Mutating a nanobody against a Blautia single-stranded DNA-binding protein

The target is a single-stranded DNA-binding protein from Blautia, or possibly one domain of it, with this sequence: MAKKYVYSCIDRANITGTVDAVEENTPFITDKFVNLIVYTSRKEPSTAKDRINVVVNKKLLGNITEGSCVKIAGAIQTKTVNGHLYIYIFAYDITEVEAGTAMDTDQLKFEGYLCKKPVLRKTPFSNRTVCDCVLAINDRGMSYYVPCICWSKNAKKMAQSAVGDKFYVSGRLQSREYVKNEKTYVINEVSVYHIDEFSFDSEDD

The starting binder is a nanobody of 113 residues: DVQLQASGGGSVQAGGSLRLSCVASQNIENFLIVGWYRQVPGSQRERVALIFPDNTDYAGSVEGRFTISRDNAKNSIYLQMNNLKPEDSAVYYCRAGNGNSYWGQGTQVTVSS

Predicted complex (target, then binder):
């Protein structure tokens, strides 16, 4: 029996946090799944929390509910529905942990192609150098478009890169709020800690 | 294990046209990225034109003059190059990728004044 070889990209997420809500009727899931709203705390001295969508097959939930502390292993995915990009962790595994026994985590590692021209800018209040980019992940024929923000030296490196360049990325899935038409919206993006660019010559090897 | 065969290069006067072809050994429909790069000796390979599922991208130096297309039934990628300039002279490589990238062997384009 011949196996069909499918490239297995690096796309890993490890999240530990607290379930705030269980949602069943979101635009980006089917009825086999729920969306967990999971909050992860950033490291001290920050008091900020990131709000993360975690898509979980119902058969993996067990007793997990609002208030549960959970450890999640999965992959970052995205889906566009009616012009809106949804960003979530697709859970391969979810385990309840005892509250207060583990530090919150928010770790992403993935490979992606730069699919739009990166945008170098300064943040409006702290005047930090940042670069906005979109990395496309291929996983078994599916494409996920992941908005990323690079900081400082990583921002300058990304800004000099061309569409089609491939990167290995580590970072966290962060959330931020913005106001449009007097309503508050939450968006997610990857805050990049580290990038490595793949060489075309080493890909040929 | 995907193999790409590039063809269609040649010599042409400035202002002329060429059409490059790249044939894949298997179906390219589910590739994340397909397209063309070019390389002048002593320089790195540079992007010319790329197709992603949701967008098509051109280098600024070729936009408006080059058109990339694909024909999934023929497992092929094309580059129509119009109004060629001497600075377009290079070896042109096709690329197809779905996490790893596969490259054609290259086809020489030479544009004389």
């Amino acid at each position: 029996m011949a196996k069909k070889y499918v490239y297995s990209c690096i796309d890993r997420a490890n999240i530990t946090g607290t379930v705030d809500a269980v949602e069943e009727n979101t635009p980006f899931i089917t009825d086999k799944f729920v969306n967990l709203i999971v909050y992860t705390s950033r490291k001290e001295p920050s008091t900020a929390k990131d709000r993360i969508n975690v898509v979980v097959n119902k058969k993996l939930l067990g007793n997990i509910t609002e208030g549960s502390c959970v450890k999640i292993a999965g992959a970052i995915q995205t889906k566009t529905v009616n012009g809106h990009l949804y960003i979530y962790i697709f859970a391969y595994d979810i385990t309840e942990v005892e509250a207060g026994t583990a530090m919150d985590t928010d770790q992403l590692k993935f490979e992606g192609y730069l699919c739009k021209k990166p945008v170098l800018r300064k943040t409006p209040f702290s005047n930090r150098t940042v670069c906005d980019c979109v990395l496309a992940i291929n996983d078994r024929g599916m494409s996920y478009y992941v908005p990323c923000i690079c900081w400082s030296k990583n921002a300058k490196k990304m800004a000099q890169s061309a569409v089609g360049d491939k990167f290995y990325v580590s970072g966290r899935l962060q959330s931020r709020e913005y106001v449009k038409n007097e309503k508050t919206y939450v968006i997610n993006e990857v805050s990049v800690y580290h990038i490595d660019e793949f060489s075309f010559d080493s890909e040929d090897d | 294990d995907v193999q790409l065969q590039a063809s269609g290069g040649g010599s042409v006067q400035a202002g002329g046209s060429l059409r490059l072809s790249c044939v894949a050994s298997q179906n390219i429909e589910n590739f994340l990225i397909v397209g063309w790069y070019r390389q002048v000796p002593g320089s790195q390979r540079e992007r010319v034109a790329l197709i992603f599922p949701d967008n098509t991208d051109y280098a600024g130096s070729v936009e408006g003059r080059f058109t990339i297309s694909r024909d999934n039934a023929k497992n092929s990628i094309y580059l129509q190059m119009n109004n060629l300039k001497p600075e377009d002279s290079a070896v042109y490589y096709c690329r197809a990728g779905n996490g790893n990238s596969y490259w054609g062997q290259g086809t020489q384009v030479t544009v004389s004044s």

The site considered here combines the target's strand residues Y113, L114, A136, N138, D139, S143, Y145, G164 and K166 with its loop residues K4, Y5, Y7, S8, C9, C115, A162, V163 and F200. Numbering runs sequentially along each chain and follows no antibody scheme. All structures and effects on binding described here are computed, and none has been measured. Each design is made from, and compared with, the best so far, called the incumbent. Initially this is the starting nanobody, which cannot be placed reliably on the target.

The first design combines L50W in CDR2 with N100Y in CDR3 and is a poorer predicted binder. Like its parent, it has no dependable pose, so contacts cannot explain the difference.

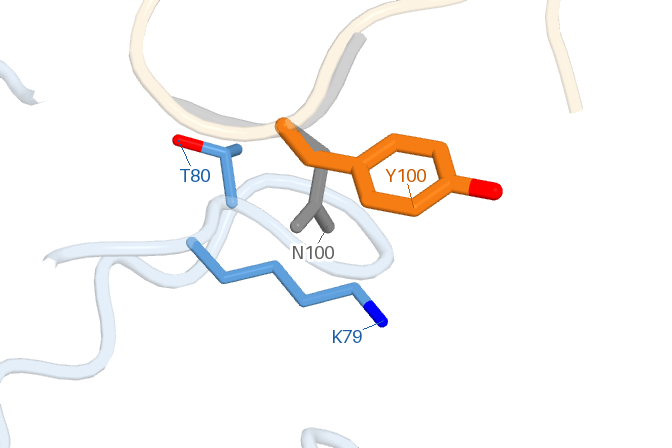
N100Y near target K79 and T80, with the old binder laid onto the new pose; close-ups show old side chains in gray, new ones in orange and target residues in blue. Dashes in these pictures mark polar contacts in a single prediction; only those that persist from model to model count as bonds in the text.

I33L, in CDR1, is predicted to be beneficial. The nanobody now takes up a defined position, with its L33 against target Y113. Since the two side chains are isomers, the effect presumably comes from shape. This design becomes the incumbent.

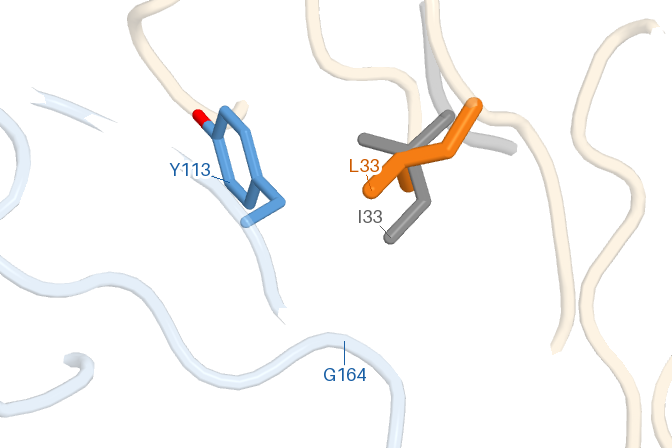
I33L beside target Y113 and G164.

Pairing P53K in CDR2 with N100L in CDR3 gives a large predicted loss. In the incumbent, P53 rests on target Y145 and N100 on target Y7, whereas the variant has no reliable placement. Disturbing either tyrosine contact could be responsible.

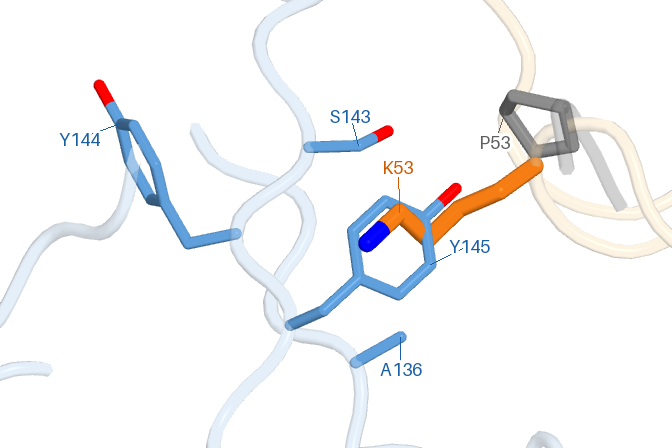
P53K laid onto the earlier pose, near target A136, S143, Y144 and Y145.

G97E, in CDR3, brings a predicted gain and is kept. The glycine has no steady partner, but the glutamate lies against target Y113 and hydrogen-bonds to it, as suits a carboxylate near a tyrosine hydroxyl. This apparently outweighs the loss of binder L33's packing on that tyrosine, and of the salt bridge from binder R95 and hydrogen bond from binder S101 to target E203.

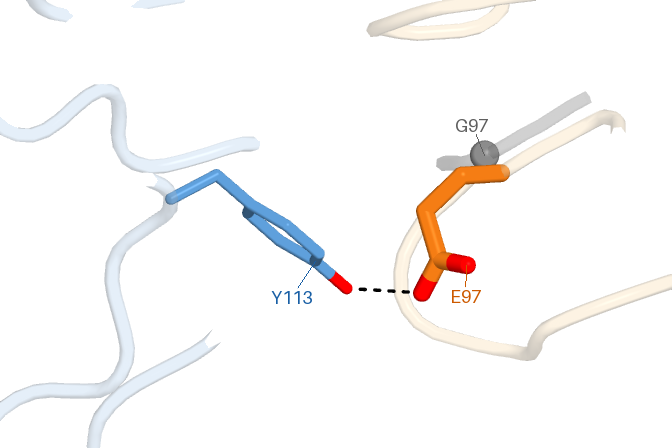
G97E beside target Y113.

The CDR1 mutations L32F and L33Y are together predicted to be deleterious. F32 meets target Y113, A136 and N138, just as the leucine does. Y33 presses on target Y113 and G164, which L33 only grazes, and hydrogen-bonds to the G164 backbone. Binder R95 loses its own bond to that backbone, however, so the larger rings may displace a more useful interaction. Both leucines stay.

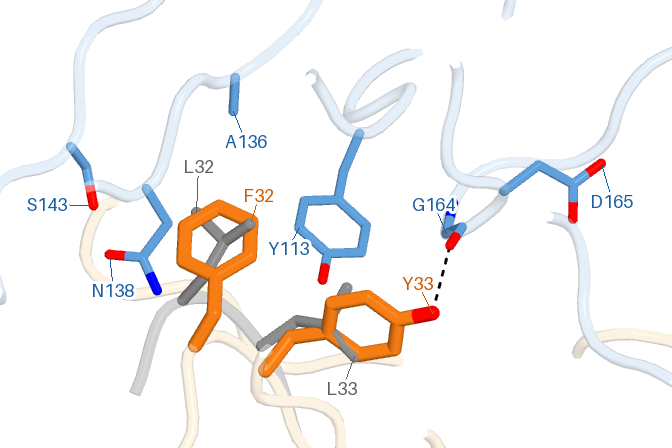
L32F and L33Y among target Y113, A136, N138 and G164.

With G99M in CDR3, the nanobody is a far poorer predicted binder. The glycine's backbone hydrogen-bonds to target K166, while the methionine variant finds no convincing pose. A long, nonpolar side chain probably fits badly where the loop makes close polar contact.

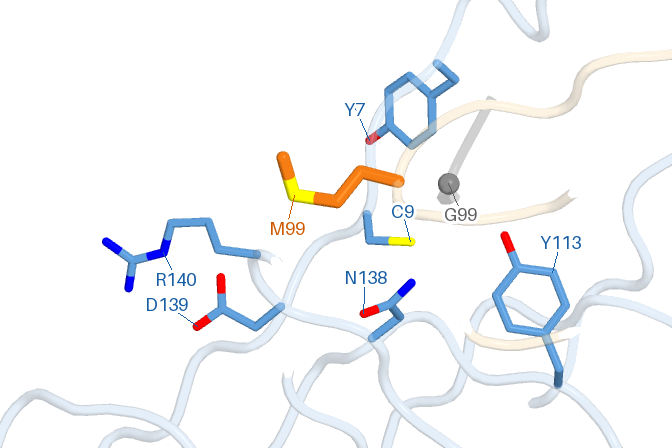
G99M near target Y7, C9, Y113 and N138.

F31K in CDR1 with D54I in CDR2 is predicted to be strongly deleterious. Beforehand, F31 brushes target N138 and D54 lies against target Y145; afterwards, the complex is uncertain. One mutation replaces a ring with a charge and the other a charge with hydrocarbon, and their effects cannot be separated.

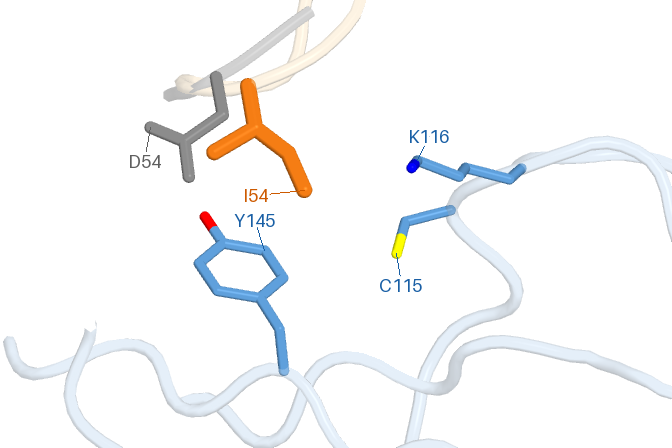
D54I near target C115, K116 and Y145.

Combining L32D in CDR1 with E97L in CDR3 produces a large predicted loss. The incumbent's L32 covers target Y113, A136 and N138, and its E97 bonds to Y113, but the variant cannot be positioned with confidence. Aspartate is likely costly to bury, and a leucine side chain cannot accept the tyrosine's hydrogen bond.

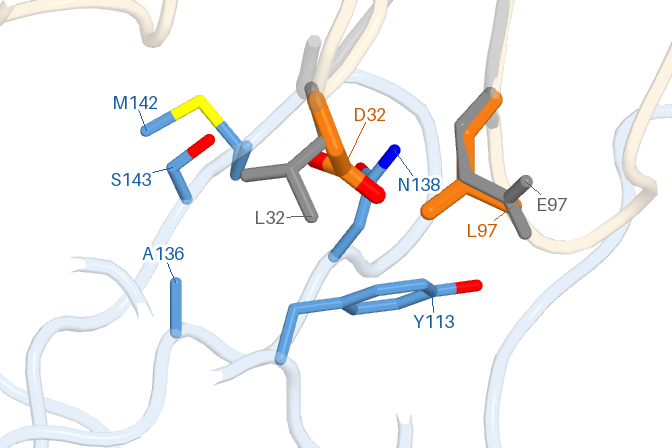
L32D and E97L laid onto the earlier pose, near target Y113, A136 and N138.

G99N and N100R, neighbors in CDR3, make a better predicted binder. Position 99 trades its backbone bond to target K166 for packing against target C9 and a hydrogen bond to the backbone of target N138. R100 lies on target Y7, as N100 does. Asparagine's short, polar side chain may fit where methionine does not, although neither mutation can take sole credit. Both are carried forward.

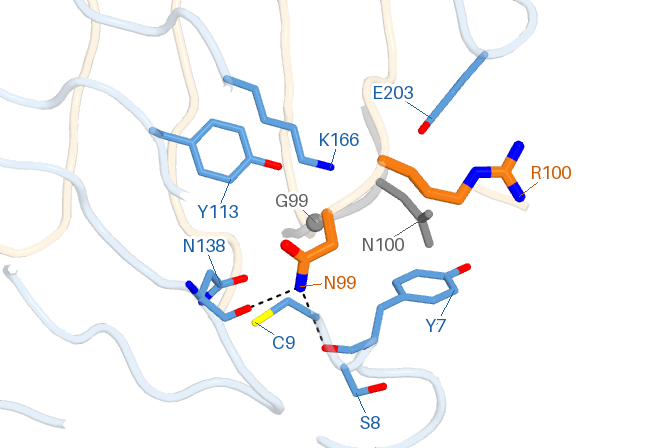
G99N and N100R among target Y7, C9, N138 and K166.

N55D in CDR2 together with N99Y in CDR3 yields a far poorer predicted binder. In the incumbent, N55 and N99 bond to the backbone of target C115 and N138, respectively; the variant has no trustworthy pose. Aspartate lacks the amide's hydrogen-bond donor and tyrosine may be too bulky, so either could be at fault.

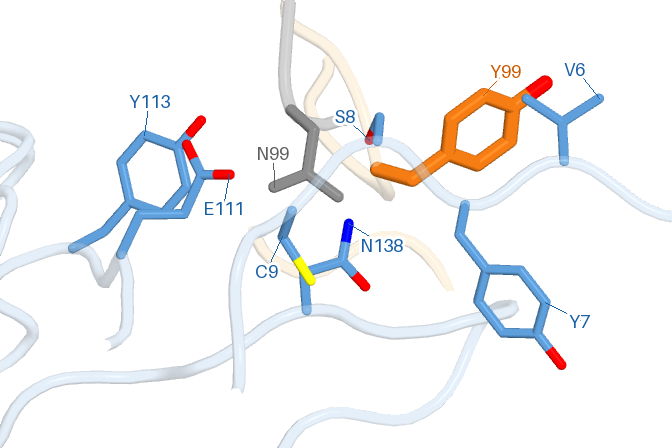
N99Y near target Y7, S8, C9, Y113 and N138.

The CDR3 pair E97D and N99G is predicted to be neutral. Aspartate keeps the hydrogen bond and packing with target Y113. Glycine gives up the asparagine's contacts but bonds through its backbone to target Y113 and K166, while binder L33 regains target Y113 and the backbone of binder N98 bonds to target N138. The exchanges appear to balance, and the incumbent keeps E97 and N99.

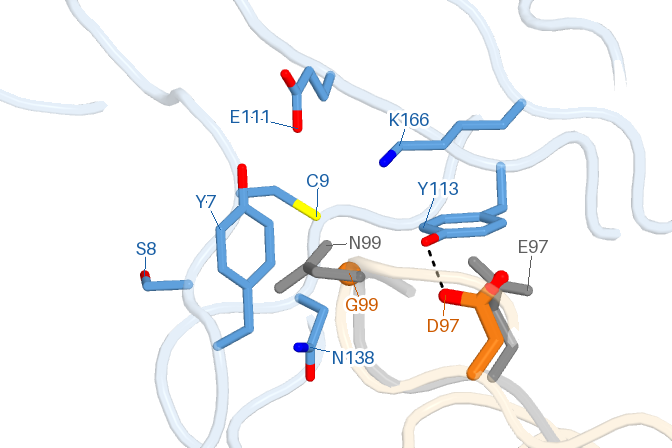
E97D and N99G among target C9, Y113, N138 and K166.

R95P, at the base of CDR3, causes a large predicted loss. Arginine bonds to the backbone of target G164 and leans on target F200, whereas proline leaves the pose unresolved. Proline cannot supply that bond and may also distort the strand leading into the loop.

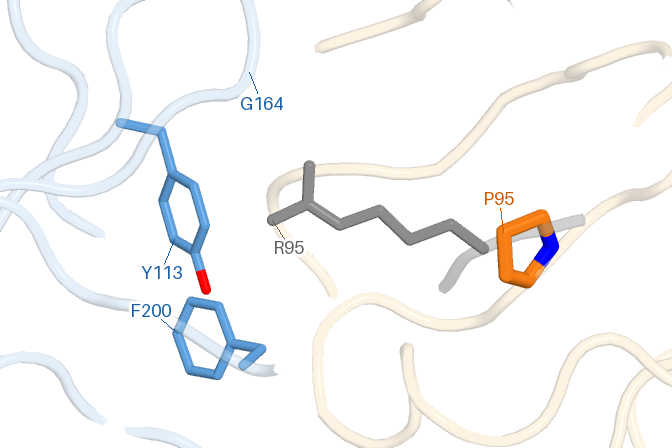
R95P near target Y113, G164 and F200.

L50F in CDR2 and E97R in CDR3 are jointly predicted to be strongly deleterious. The contacts of L50 with target V163 and of E97 with target Y113 give way to an ill-defined complex. Phenylalanine may crowd the valine, and arginine would reverse the charge near target K166.

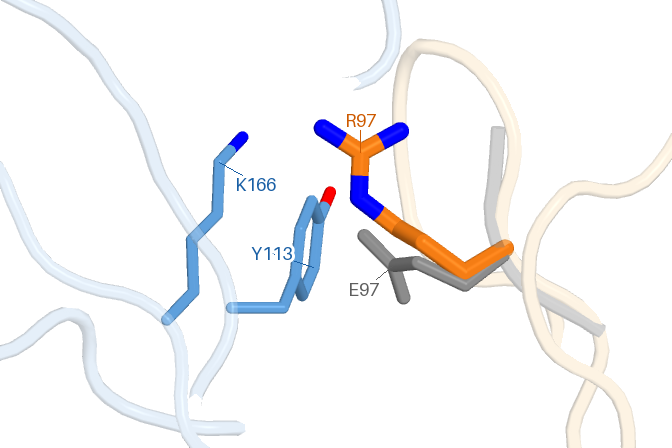
E97R laid onto the earlier pose, beside target Y113 and K166.

Lengthening a CDR2 acid with D54E is predicted to be neutral. Glutamate settles against target Y145, which aspartate by now scarcely reaches, and binder D1, V2 and Q26 pick up contacts with target Y5. These additions bring no evident advantage, and D54 stays.

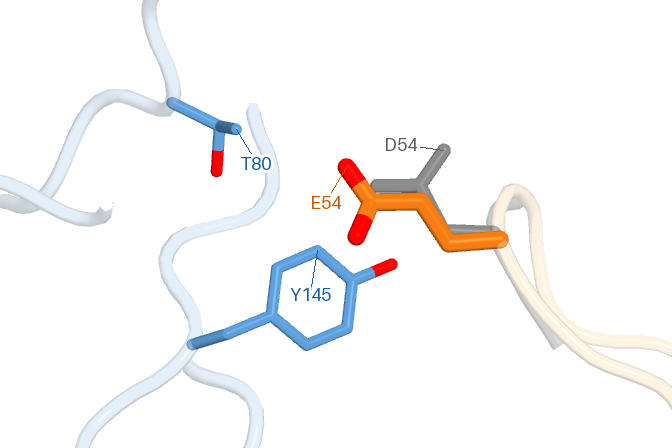
D54E with target T80 and Y145.

A design carrying N30Y in CDR1 and F52A and P53Q in CDR2 shows a large predicted loss. In the incumbent, N30 only skims target G141, and P53 target S143 and Y145, while F52 sits against target C115 and V163. The variant has no reliable pose. Removal of the phenyl ring is a plausible cause, though it is not tested alone.

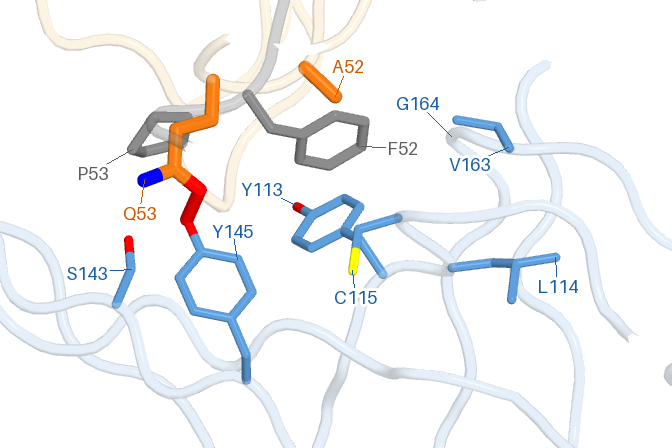
F52A and P53Q near target C115, S143, Y145 and V163.

N30R and L33I in CDR1, with P53G in CDR2, are predicted to be beneficial. R30 has no steady partner, G53 barely reaches target Y145, and the restored I33 packs against target Y113 and G164, where leucine makes only glancing contact. Binder V2 and Q26 gain packing on target Y5, with Q26 also hydrogen-bonding to it. In exchange, binder L32, F52 and N55 lose contacts with target A136, V163 and C115, respectively. The nanobody seems to shift, and the preferred isomer at position 33 may depend on its surroundings. All three mutations enter the incumbent.

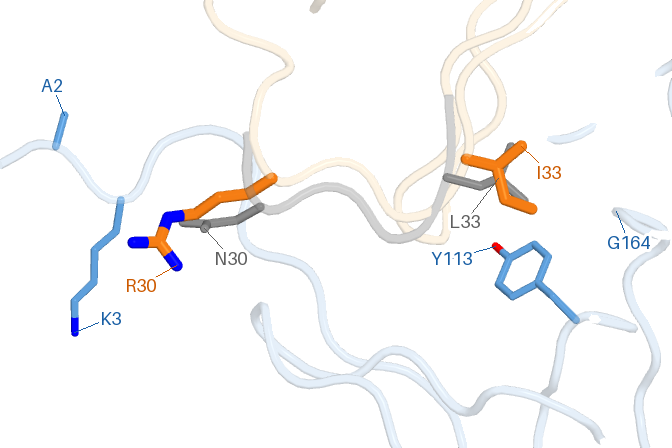
L33I and N30R with target A2, K3, Y113 and G164.

L50I, in CDR2, gives a far poorer predicted binder. Isoleucine still touches target V163, but binder R47 loses that valine, and binder F31 and N98 lose their packing on target Y5 and Y7, respectively. Branching closer to the backbone may tilt the nanobody enough to loosen distant contacts. L50 is retained.

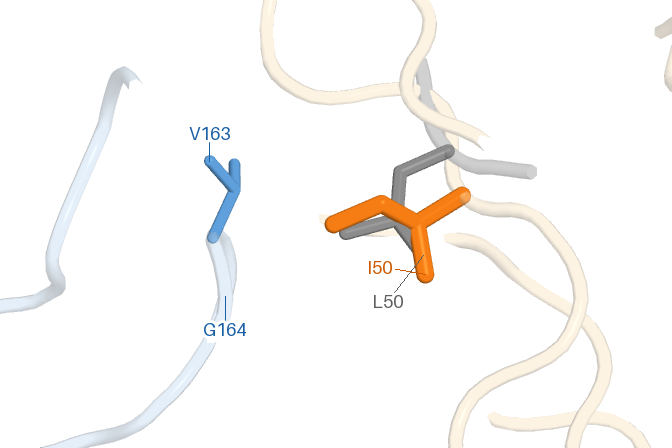
L50I beside target V163 and G164.

The best design overall is therefore the incumbent produced by N30R, L33I and P53G. It differs from the start by N30R, P53G, G97E, G99N and N100R, has a confidently modelled interface, and is a far better predicted binder. Its sequence is: DVQLQASGGGSVQAGGSLRLSCVASQNIERFLIVGWYRQVPGSQRERVALIFGDNTDYAGSVEGRFTISRDNAKNSIYLQMNNLKPEDSAVYYCRAENNRSYWGQGTQVTVSS

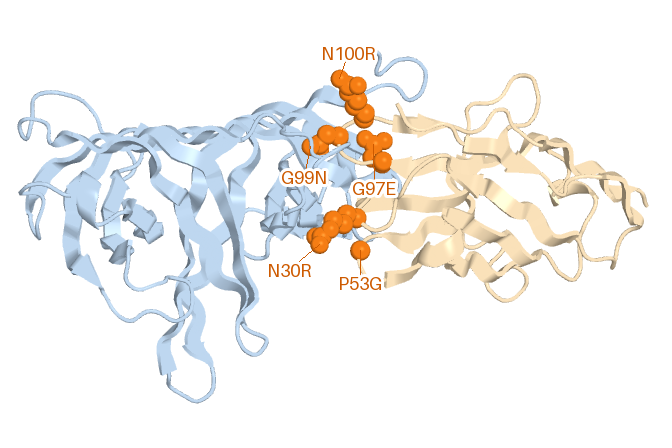
The final complex, with the target in pale blue, the binder in pale orange and side chains that differ from the start as orange spheres.

The predictions favor a binder that surrounds target Y113, with an acid at position 97 to hydrogen-bond to it and with L32, an aliphatic residue at 33 and the ring of F52 to pack against it. Nearby, they favor arginine at 95 for the backbone of target G164 and leucine at 50 for target V163, while framework residues Y37 and W103 cover target F200. Binder position 99 suits asparagine or glycine, both able to form close hydrogen bonds. The target's N-terminal tyrosines extend the interface, Y5 meeting binder V2, Q26 and F31, and Y7 meeting binder N98, N99, R100 and Y102.

The clearest binder substitutions to avoid, each predicted to be strongly deleterious alone, are isoleucine at 50, proline at 95 and methionine at 99. Combined mutations argue less directly against aromatic residues at 50 or 99, paired rings at 32 and 33, an acid at 32, alanine at 52, and leucine or arginine in place of the acid at 97.